# Mutating a minibinder against a bacterial 4'-phosphopantetheinyl transferase domain-containing protein

Target, a bacterial 4'-phosphopantetheinyl transferase domain-containing protein: MEARWLAMGEDDLPAGERWLAPAEAASLAALRFTKRRTEYLLRRLVAKYAVAAVTGRPTDPAALAGIEIRNAPSGAPYVCVEGTTLGLEVSITDRAGWAVCVARPAGEGAESPVGCDLELVEPRTPGFVLDFLTAAEREHVASRAAGDERDMAANLIWSAKESALKVLRTGLRRDTRSLEVTLTAPRGDGWGELTVGAAEGTVFPGWWRRDGRFVLTVATEVTAVATEPPVALGDPGVLAAAQPRHSWLDRPLQG

Starting minibinder: LREEFLDFMDELQENPEDFDSIFESFISLYSQKEIEQIIQYLFEYAKSHPRDKIVEDVFDAFVEKFPELFAEKNISDFYFGY

In silico complex, binder last:
């Protein structure tokens, strides 16, 4: 069964905290820095809305408060509704004032982790490309026209590695050159395919897309691969129109 | 001072749930001149730890606490150039 995905930005944050579960409000109260508070809120918001959409639940503040997003010791998010842990697999990512939640029902596979990553298409130094990409990946990046296409290739490859590492749930400061990314061109629906191969032979298939200045990657285990890309739970155009920001500094990022 | 900064980063990496208290306790120990030097150590550290969430959080916390010590170019270079 294909995954579902939702994107939301900081402008979507409701006033107040009535939509947070009590433990979430307590966690927020312990955060002192504006950016960390904003990212926490945004990640909770997008995840609660994604869960509500997938489970057919309402989105008034009291209902959202009843959808609690917790973190396992590994850092991986999981969903509790009224004290009951749901089998829904989620992955949450944020970048530059925007967040995405990818949700996948676990009912057909046993445990079926999903990873996702949102990155800004931005220039990377030659040192970044040299130090963190494989030789084949560096050749691919170099083969792209300088500028936006090359920047996209580098950030997309990085993003795919991040998504695969979330599926592994290692928590390690990883040697990203032990992972090799292969990408296909986007289909007519805007999705391309990706495969992340680990040195030990493990493979993480998935999907990618670009919307405006952002790239989104989604990865799964090979046993959980869907034949169709993730299905949008909202308007996928919100990212295409998105303005990246440092909201805690009241400034947009230079582009 | 470099050793103290590296110990601070290690503590954050080992105890990410205590980030805010560890950060505030650390910066309370130092003068603004020392903070300026710590920020230089942070830039050096970041080059060997790309896309490390703790490193990004530390950078953002320094920008929020000491905005006068960052030119706009330095903020962009951190997010786009390391």
């Amino acid at each position: 069964m294909e995954a579902r995905w939702l994107a939301m930005g900081e402008d979507d944050l409701p006033a107040g905290e009535r939509w947070l579960a009590p433990a979430e409000a307590a966690s927020l109260a312990a955060l002192r820095f504006t950016k960390r508070r904003t990212e926490y809120l945004l990640r909770r918001l997008v995840a609660k809305y994604a869960v509500a959409a997938v489970t057919g639940r309402p989105t008034d503040p009291a209902a959202l408060a009843g959808i609690e997003i917790r973190n396992a010791p590994s850092g991986a998010p999981y969903v509790c509704v009224e004290g009951t842990t749901l089998g829904l697999e989620v992955s949450i990512t944020d970048r530059a004032g925007w967040a995405v939640c990818v949700a996948r029902p676990a009912g057909e596979g046993a445990e079926s982790p999903v990873g996702c990553d949102l990155e800004l298409v931005e220039p990377r130094t030659p040192g970044f490309v040299l130090d963190f990409l494989t030789a084949a990946e560096r050749e691919h990046v170099a083969s792209r026209a300088a500028g936006d296409e090359r920047d996209m290739a580098a950030n997309l490859i990085w993003s795919a590695k991040e998504s695969a590492l979330k599926v592994l749930r290692t928590g390690l400061r990883r040697d990203t050159r032990s992972l090799e990314v292969t990408l296909t061109a986007p289909r007519g629906d805007g999705w391309g395919e990706l495969t992340v191969g680990a040195a030990e032979g493990t493979v993480f298939p998935g999907w990618w897309r670009r919307d405006g200045r952002f790239v989104l990657t989604v990865a799964t285990e090979v046993t959980a691969v869907a034949t169709e890309p993730p299905v949008a739970l909202g308007d996928p155009g919100v990212l295409a129109a998105a303005q990246p920001r440092h909201s805690w500094l009241d400034r947009p990022l230079q582009g | 001072l470099r050793e103290e900064f590296l110990d601070f980063m290690d503590e954050l990496q080992e105890n990410p749930e205590d980030f805010d208290s560890i950060f505030e306790s650390f910066i309370s120990l130092y003068s603004q001149k020392e903070i300026e030097q710590i920020i230089q150590y942070l830039f050096e550290y970041a080059k060997s730890h790309p896309r490390d969430k703790i490193v990004e959080d530390v950078f953002d916390a320094f920008v929020e606490k000491f905005p006068e010590l960052f030119a706009e170019k330095n903020i962009s270079d951190f997010y786009f150039g390391y």

The structures and binding effects described here are computed estimates that only experiments could confirm.

## Round 1: F80→Q

The mutation F80→Q, in the binder's helix 5, raised predicted affinity. The phenylalanine had rested against target E122, whereas the glutamine only brushed the neighboring P123, R124 and T125. A polar amide may suit this largely polar loop better than an aromatic ring does. The variant became the working design.

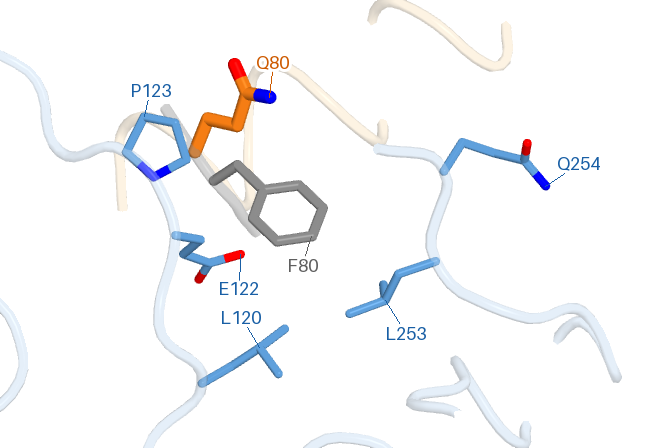
F80→Q near target E122 and P123, with the old side chain in gray, the new one in orange and target residues in blue. Here and below, any dashes link polar atoms that lie close in one sampled model; the text goes by what most predictions agree on, which may be fewer bonds.

## Round 2: S21→G

Predicted affinity held about level with S21→G in helix 2. The serine had made no lasting contact with the target, and the glycine just grazed target R32, so little was at stake at the interface. The working design kept S21.

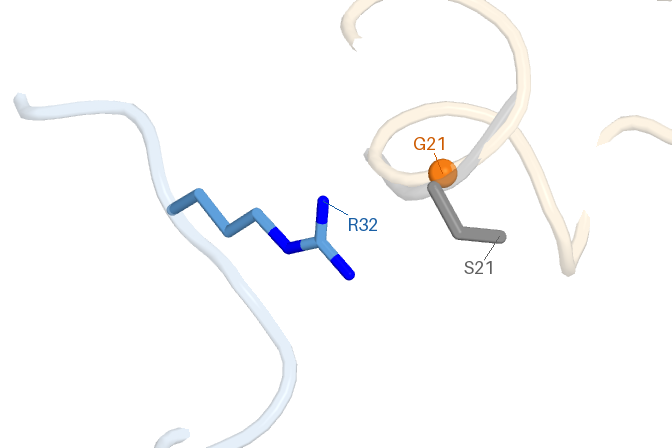
S21→G shown with target R32.

## Round 3: E64→Y

With E64→Y in helix 4, predicted affinity fell sharply. The glutamate had lain against target F33 and T34, hydrogen-bonding to both the backbone and the side chain of T34. The variant could not be placed reliably on the target. A bulky phenol probably could not reproduce the bonds made by a compact, charged carboxylate, and E64 stayed.

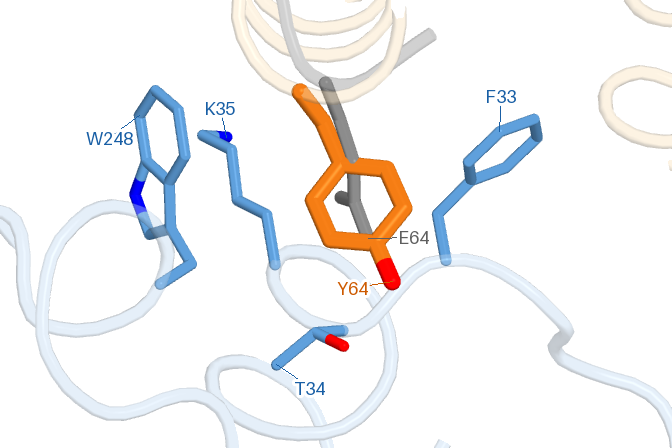
E64→Y with target F33, T34, K35 and W248.

## Round 4: E24→Y and Q80→L

Pairing E24→Y in helix 2 with Q80→L in helix 5 caused a large fall in predicted affinity. E24 had only skimmed target R32 and F33, and Q80 the loop from P123 to T125. The variant had no dependable binding position. Both mutations put greasier groups beside charged target residues, but such light contacts did not explain so large a loss. Neither was kept.

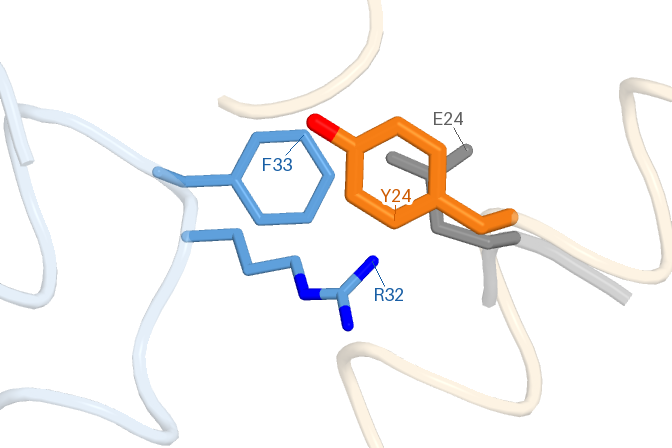
E24→Y beside target R32 and F33.

## Round 5: D57→R, I75→F and Y79→L

Predicted affinity dropped steeply under D57→R in helix 4 together with I75→F and Y79→L in helix 5. D57 had formed a salt bridge with target R36, while I75 and Y79 had leaned on target L249 and W248, respectively. No credible complex emerged. An arginine facing R36 would turn attraction into repulsion, though reshaping the hydrophobic contacts could also have hurt. The working design was unchanged.

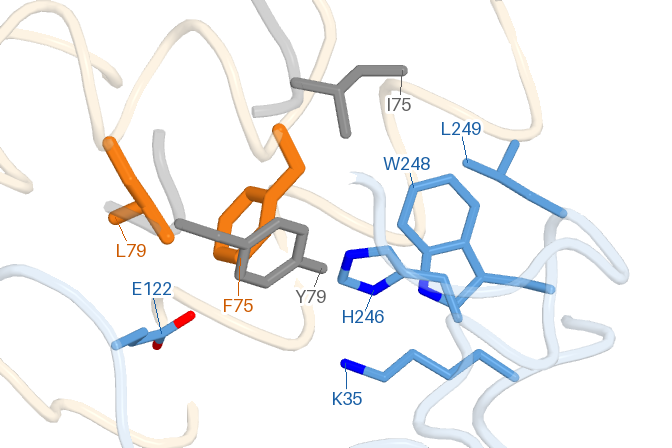
Y79→L and I75→F near target H246, W248 and L249, with the variant superimposed on the earlier design's pose.

## Round 6: E24→D, D52→S and Q80→F

This round combined E24→D in helix 2, D52→S in a loop and Q80→F in helix 5, and predicted affinity fell a long way. The old residues had all made marginal contacts: E24 with target R32 and F33, D52 with R173, and Q80 with P123 to T125. The variant's placement was uncertain. Restoring F80 undid the gain of round 1, and shortening one acid while removing another may have weakened attraction to the arginines. The set was discarded.

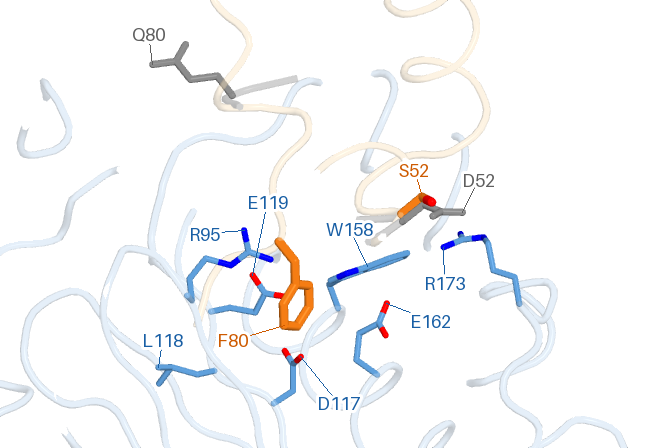
Q80→F and D52→S with target R95, E119, W158 and R173, the variant overlaid on the earlier design's pose.

## Round 7: R51→Y and K65→V

R51→Y, in the loop before helix 4, and K65→V, within that helix, together lowered predicted affinity. R51 had formed a salt bridge with target E119 and touched W158 and R95, despite the like charges of R95 and R124. The tyrosine lay against target F128 and F132 instead, and binder P50 lost contact with F128 and W158. V65 still touched target F33, as the lysine had. The new aromatic contacts may not have repaid the lost ion pair, although the valine could have contributed. Both mutations were dropped.

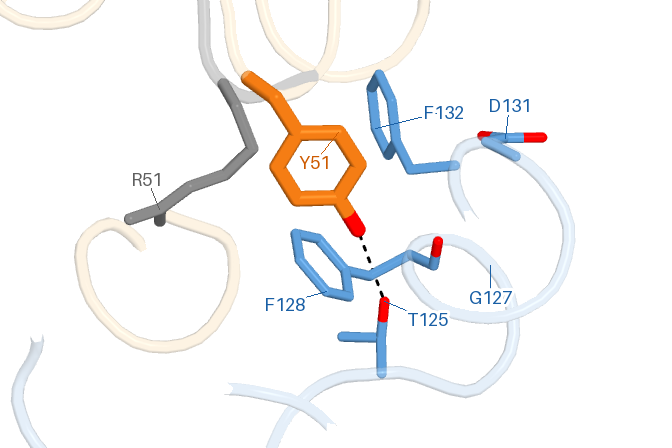
R51→Y near target F128, D131 and F132, with the old binder superimposed on the new pose.

## Round 8: F19→E, F43→L and D60→A

Predicted affinity rose with F19→E in helix 2, F43→L in helix 3 and D60→A in helix 4. E19 gave up the phenylalanine's contact with target F33 but formed a salt bridge with R36. Position 43 stayed off the interface. A60 remained against target K35 and W248 without the aspartate's salt bridge to K35, which now paired with binder D57. Binder K53 also gained a salt bridge with target D94.

A small nonpolar side chain may fit better between the tryptophan ring and the lysine's aliphatic stem, but no single mutation could be credited. All three entered the working design.

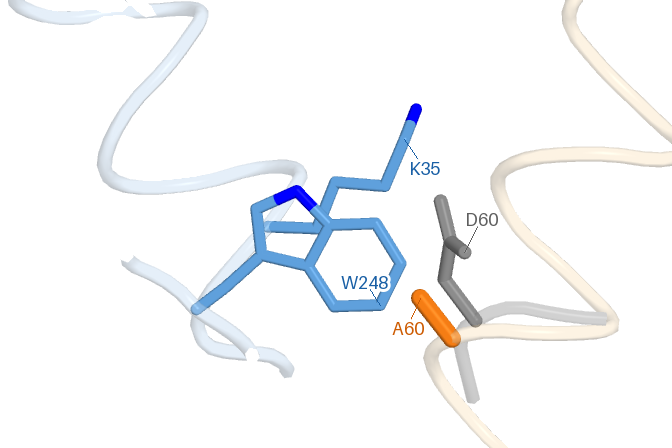
D60→A next to target K35 and W248.

## Round 9: D57→L

On its own, D57→L in helix 4 sent predicted affinity far down. The aspartate had bridged target K35 and R36, and without it the binder found no convincing position. Leucine removed a possible repulsion from target E39, but could pair with neither basic residue. Negative charge therefore appeared important here, consistent with round 5, and D57 was retained.

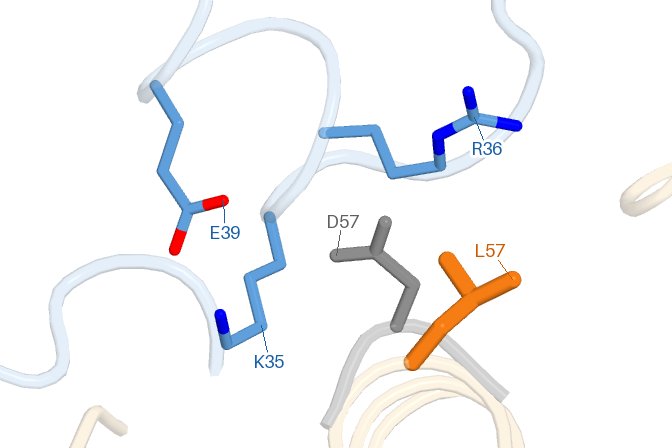
D57→L among target K35, R36 and E39.

## Round 10: E19→F and K65→M

A rise in predicted affinity followed E19→F in helix 2 and K65→M in helix 4. The restored F19 traded the salt bridge with target R36 for contact with both F33 and R36. K65 had by then no steady partner, whereas methionine reached target R32 and F33. More nonpolar surface around F33 plausibly helped, and the result suggested that E19 had not been essential to round 8's gain. Both mutations were carried forward.

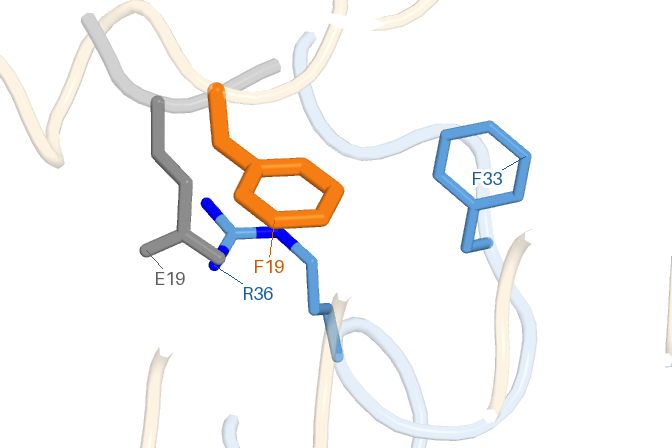
E19→F with target F33 and R36.

## Round 11: R51→H

Predicted affinity fell when the loop mutation R51→H was tried alone. The arginine had formed salt bridges with target E119 and E122 and lain along R95, R124 and W158. Histidine contacted only R124, with which it formed a hydrogen bond. Shorter and mostly uncharged, it probably could not replace the ion pairs, even if it eased repulsion from the target's arginines. R51 stayed.

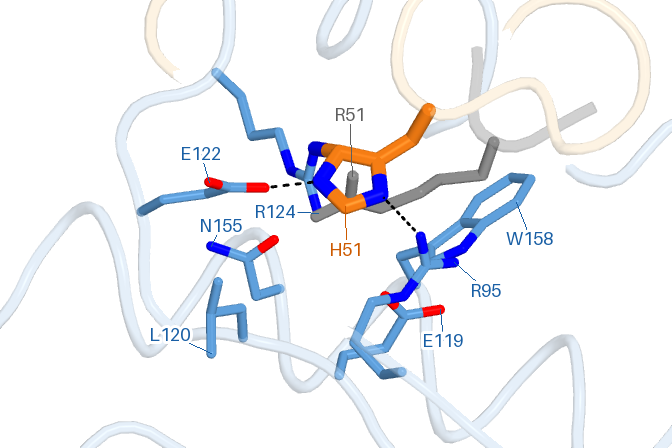
R51→H surrounded by target R95, E119, E122, R124 and W158.

## Round 12: F19→D, D57→L and E64→L

Combining F19→D in helix 2 with D57→L and E64→L in helix 4 brought a steep fall in predicted affinity. The mutations removed the ring beside target F33, the acid paired with K35 and R36, and the carboxylate bonded to T34. No trustworthy complex was modelled. D57→L had been very damaging alone, so the result said little about the other two. None was adopted.

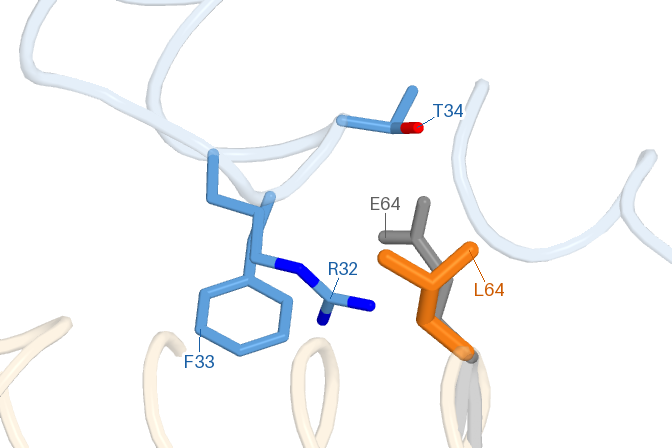
E64→L near target R32, F33 and T34, with the variant placed on the earlier design's pose.

## Round 13: S76→K

S76→K in helix 5 left predicted affinity essentially unchanged. Neither serine nor lysine engaged the target consistently, so the added charge seemed to have no partner to attract or repel. The working design kept S76.

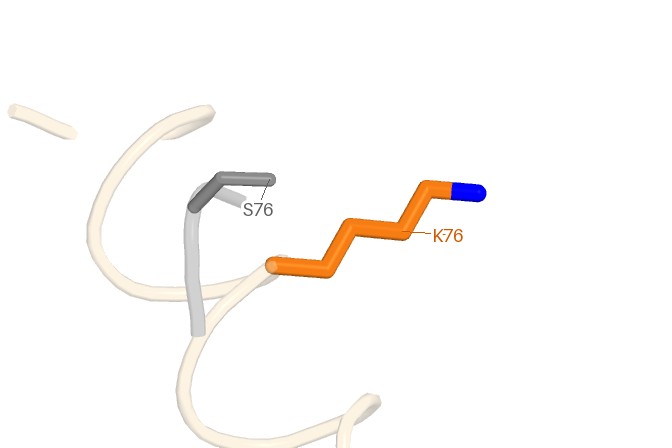
S76→K with the old binder overlaid on the new pose and no target residue near enough to draw.

## Round 14: P50→I, E64→V and Y79→T

With P50→I in a loop, E64→V in helix 4 and Y79→T in helix 5, predicted affinity fell heavily. I50 kept the proline's contact with target F128 but exchanged F132 for W158, and binder R51 lost its salt bridge to target E119. V64 touched target L253, leaving F33 and the hydrogen bonds to T34 behind. T79 retained target H246 but lost W248. Losing the T34 bonds was a likely cause, given round 3, though several contacts gave way at once. The working design stood.

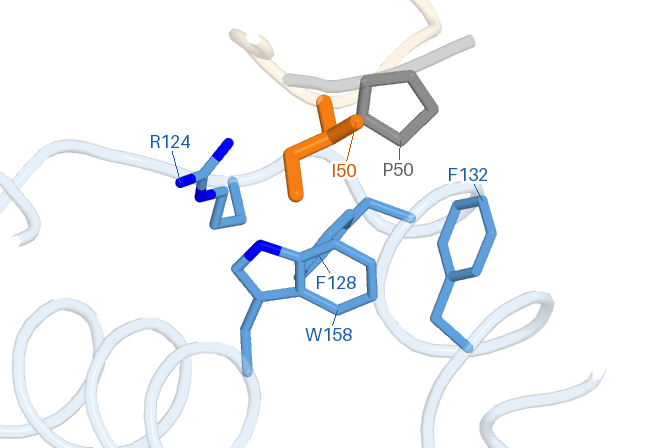
P50→I with target R124, F128, F132 and W158.

## Round 15: P67→A and Q80→N

The pair P67→A, in the loop after helix 4, and Q80→N, in helix 5, reduced predicted affinity. Neither position had a persistent target contact before or after, so the contacts offered no explanation. Removing the proline may have loosened the binder's loop. Both mutations were set aside.

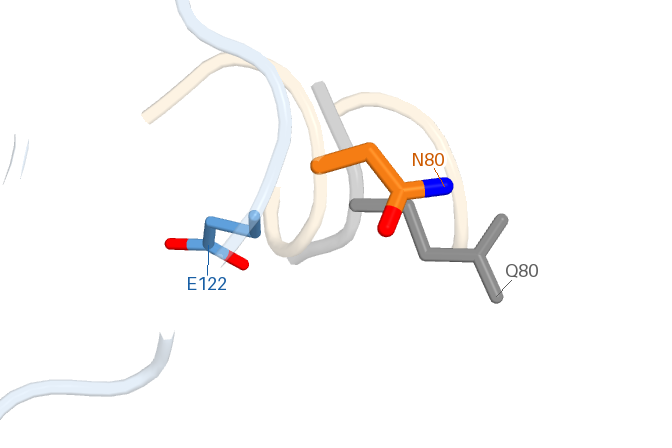
Q80→N shown with target E122.

## Round 16: L42→F

Predicted affinity rose with L42→F in helix 3. Neither side chain made steady contact with the target, but other contacts shifted. Binder D20 settled against target R36 and binder E56 against K35. Less favorably, binder K53 approached the like charge of R36, while binder R51 left target R95 and lost its salt bridge to E119. The larger ring may have adjusted how the binder's helices sat together, an indirect effect that the contacts could not establish. F42 joined the working design.

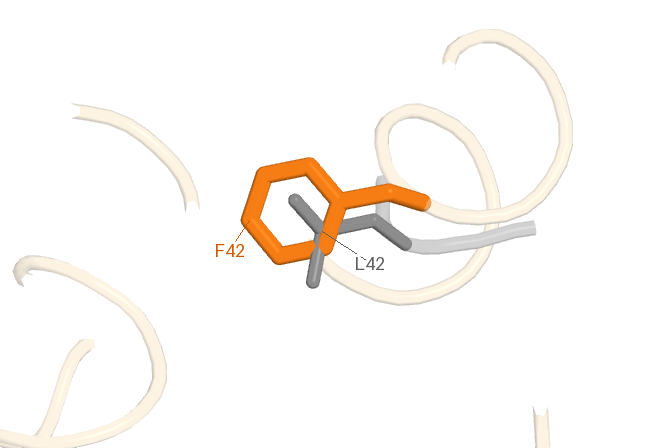
L42→F, with no target residue close enough to be shown.

## Round 17: R51→N and E64→M

Predicted affinity plunged with R51→N in the loop and E64→M in helix 4. R51 had paired with target E122, while E64 had touched F33 and P252 and hydrogen-bonded to T34. The variant could not be docked with any certainty. Asparagine lacks the charge for that ion pair, and methionine is a poor hydrogen-bond acceptor, so both may have contributed. Neither was kept.

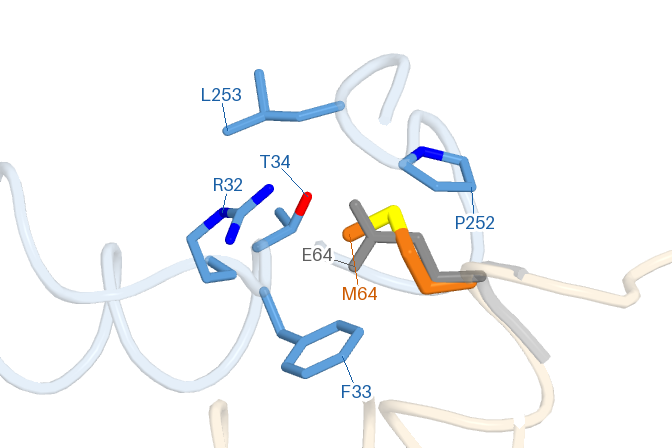
E64→M near target F33, T34 and P252, with the variant superimposed on the earlier design's pose.

## Round 18: E56→V and E64→Q

E56→V and E64→Q, both in helix 4, produced a large fall in predicted affinity. E56 had lain against target K35 and formed a salt bridge with R95, and E64 had held T34. Again the binding position was unresolved. Glutamine keeps glutamate's shape but not its charge, which hinted that charge mattered at position 64, although losing the R95 bridge could equally have been responsible. The working design remained that of round 16.

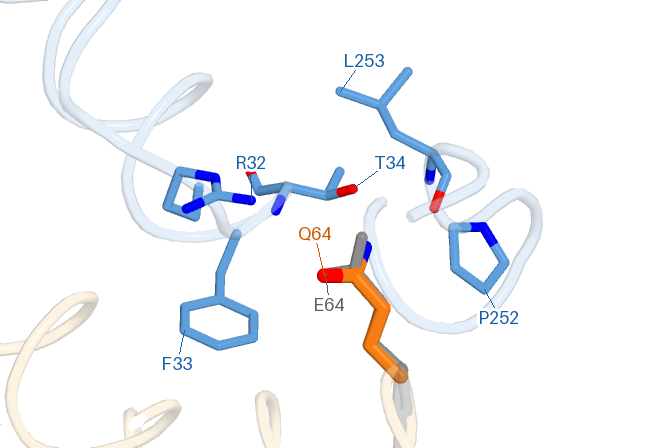
E64→Q near target F33, T34 and P252, with the variant overlaid on the earlier design's pose.

## The final design

The best design came from round 16 and differed from the start by L42→F, F43→L, D60→A, K65→M and F80→Q. Its predicted affinity was far higher than the starting design's, and its interface was modelled with confidence.

Final sequence: LREEFLDFMDELQENPEDFDSIFESFISLYSQKEIEQIIQYFLEYAKSHPRDKIVEDVFAAFVEMFPELFAEKNISDFYQGY

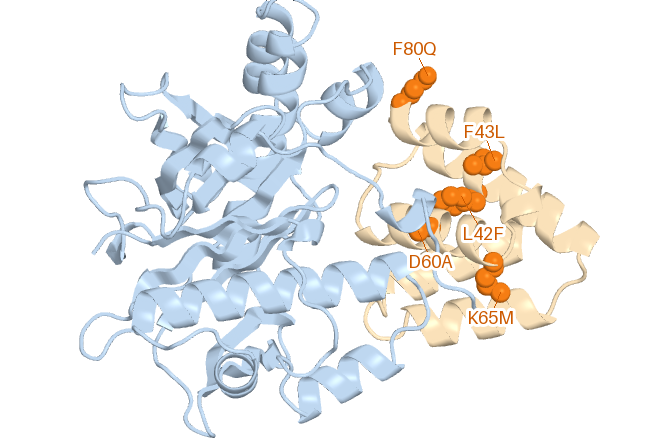
The final complex, with the target in pale blue, the binder in pale orange and side chains that differ from the start as orange spheres.

## What this target wants from a binder

The predictions favored a binder that gripped the target from R32 to R36 with both nonpolar and acidic side chains. Binder F19, F23, A61 and M65 gathered around target F33, while binder D20, E24 and D57 paired with the basic R32, K35 and R36. The clearest requirements were aspartate at 57 and glutamate at 64, which hydrogen-bonded to target T34. Every variant replacing either fared far worse, including a single mutation at each position.

Around this center, the predictions favored a long, positive side chain at 51, within reach of target E122. The best design also had binder E56 paired with target R95, P50 against target F132, and F59, A60, I75 and Y79 covering target W248 and L249, though these were never tested singly. Glutamine was preferred to phenylalanine at 80, and phenylalanine to leucine at 42, away from the interface.

The predictions argued against removing or reversing the charge at 57, replacing E64, and trading R51's ion pairing for a ring. The mutations tried at 21 and 76 made little difference.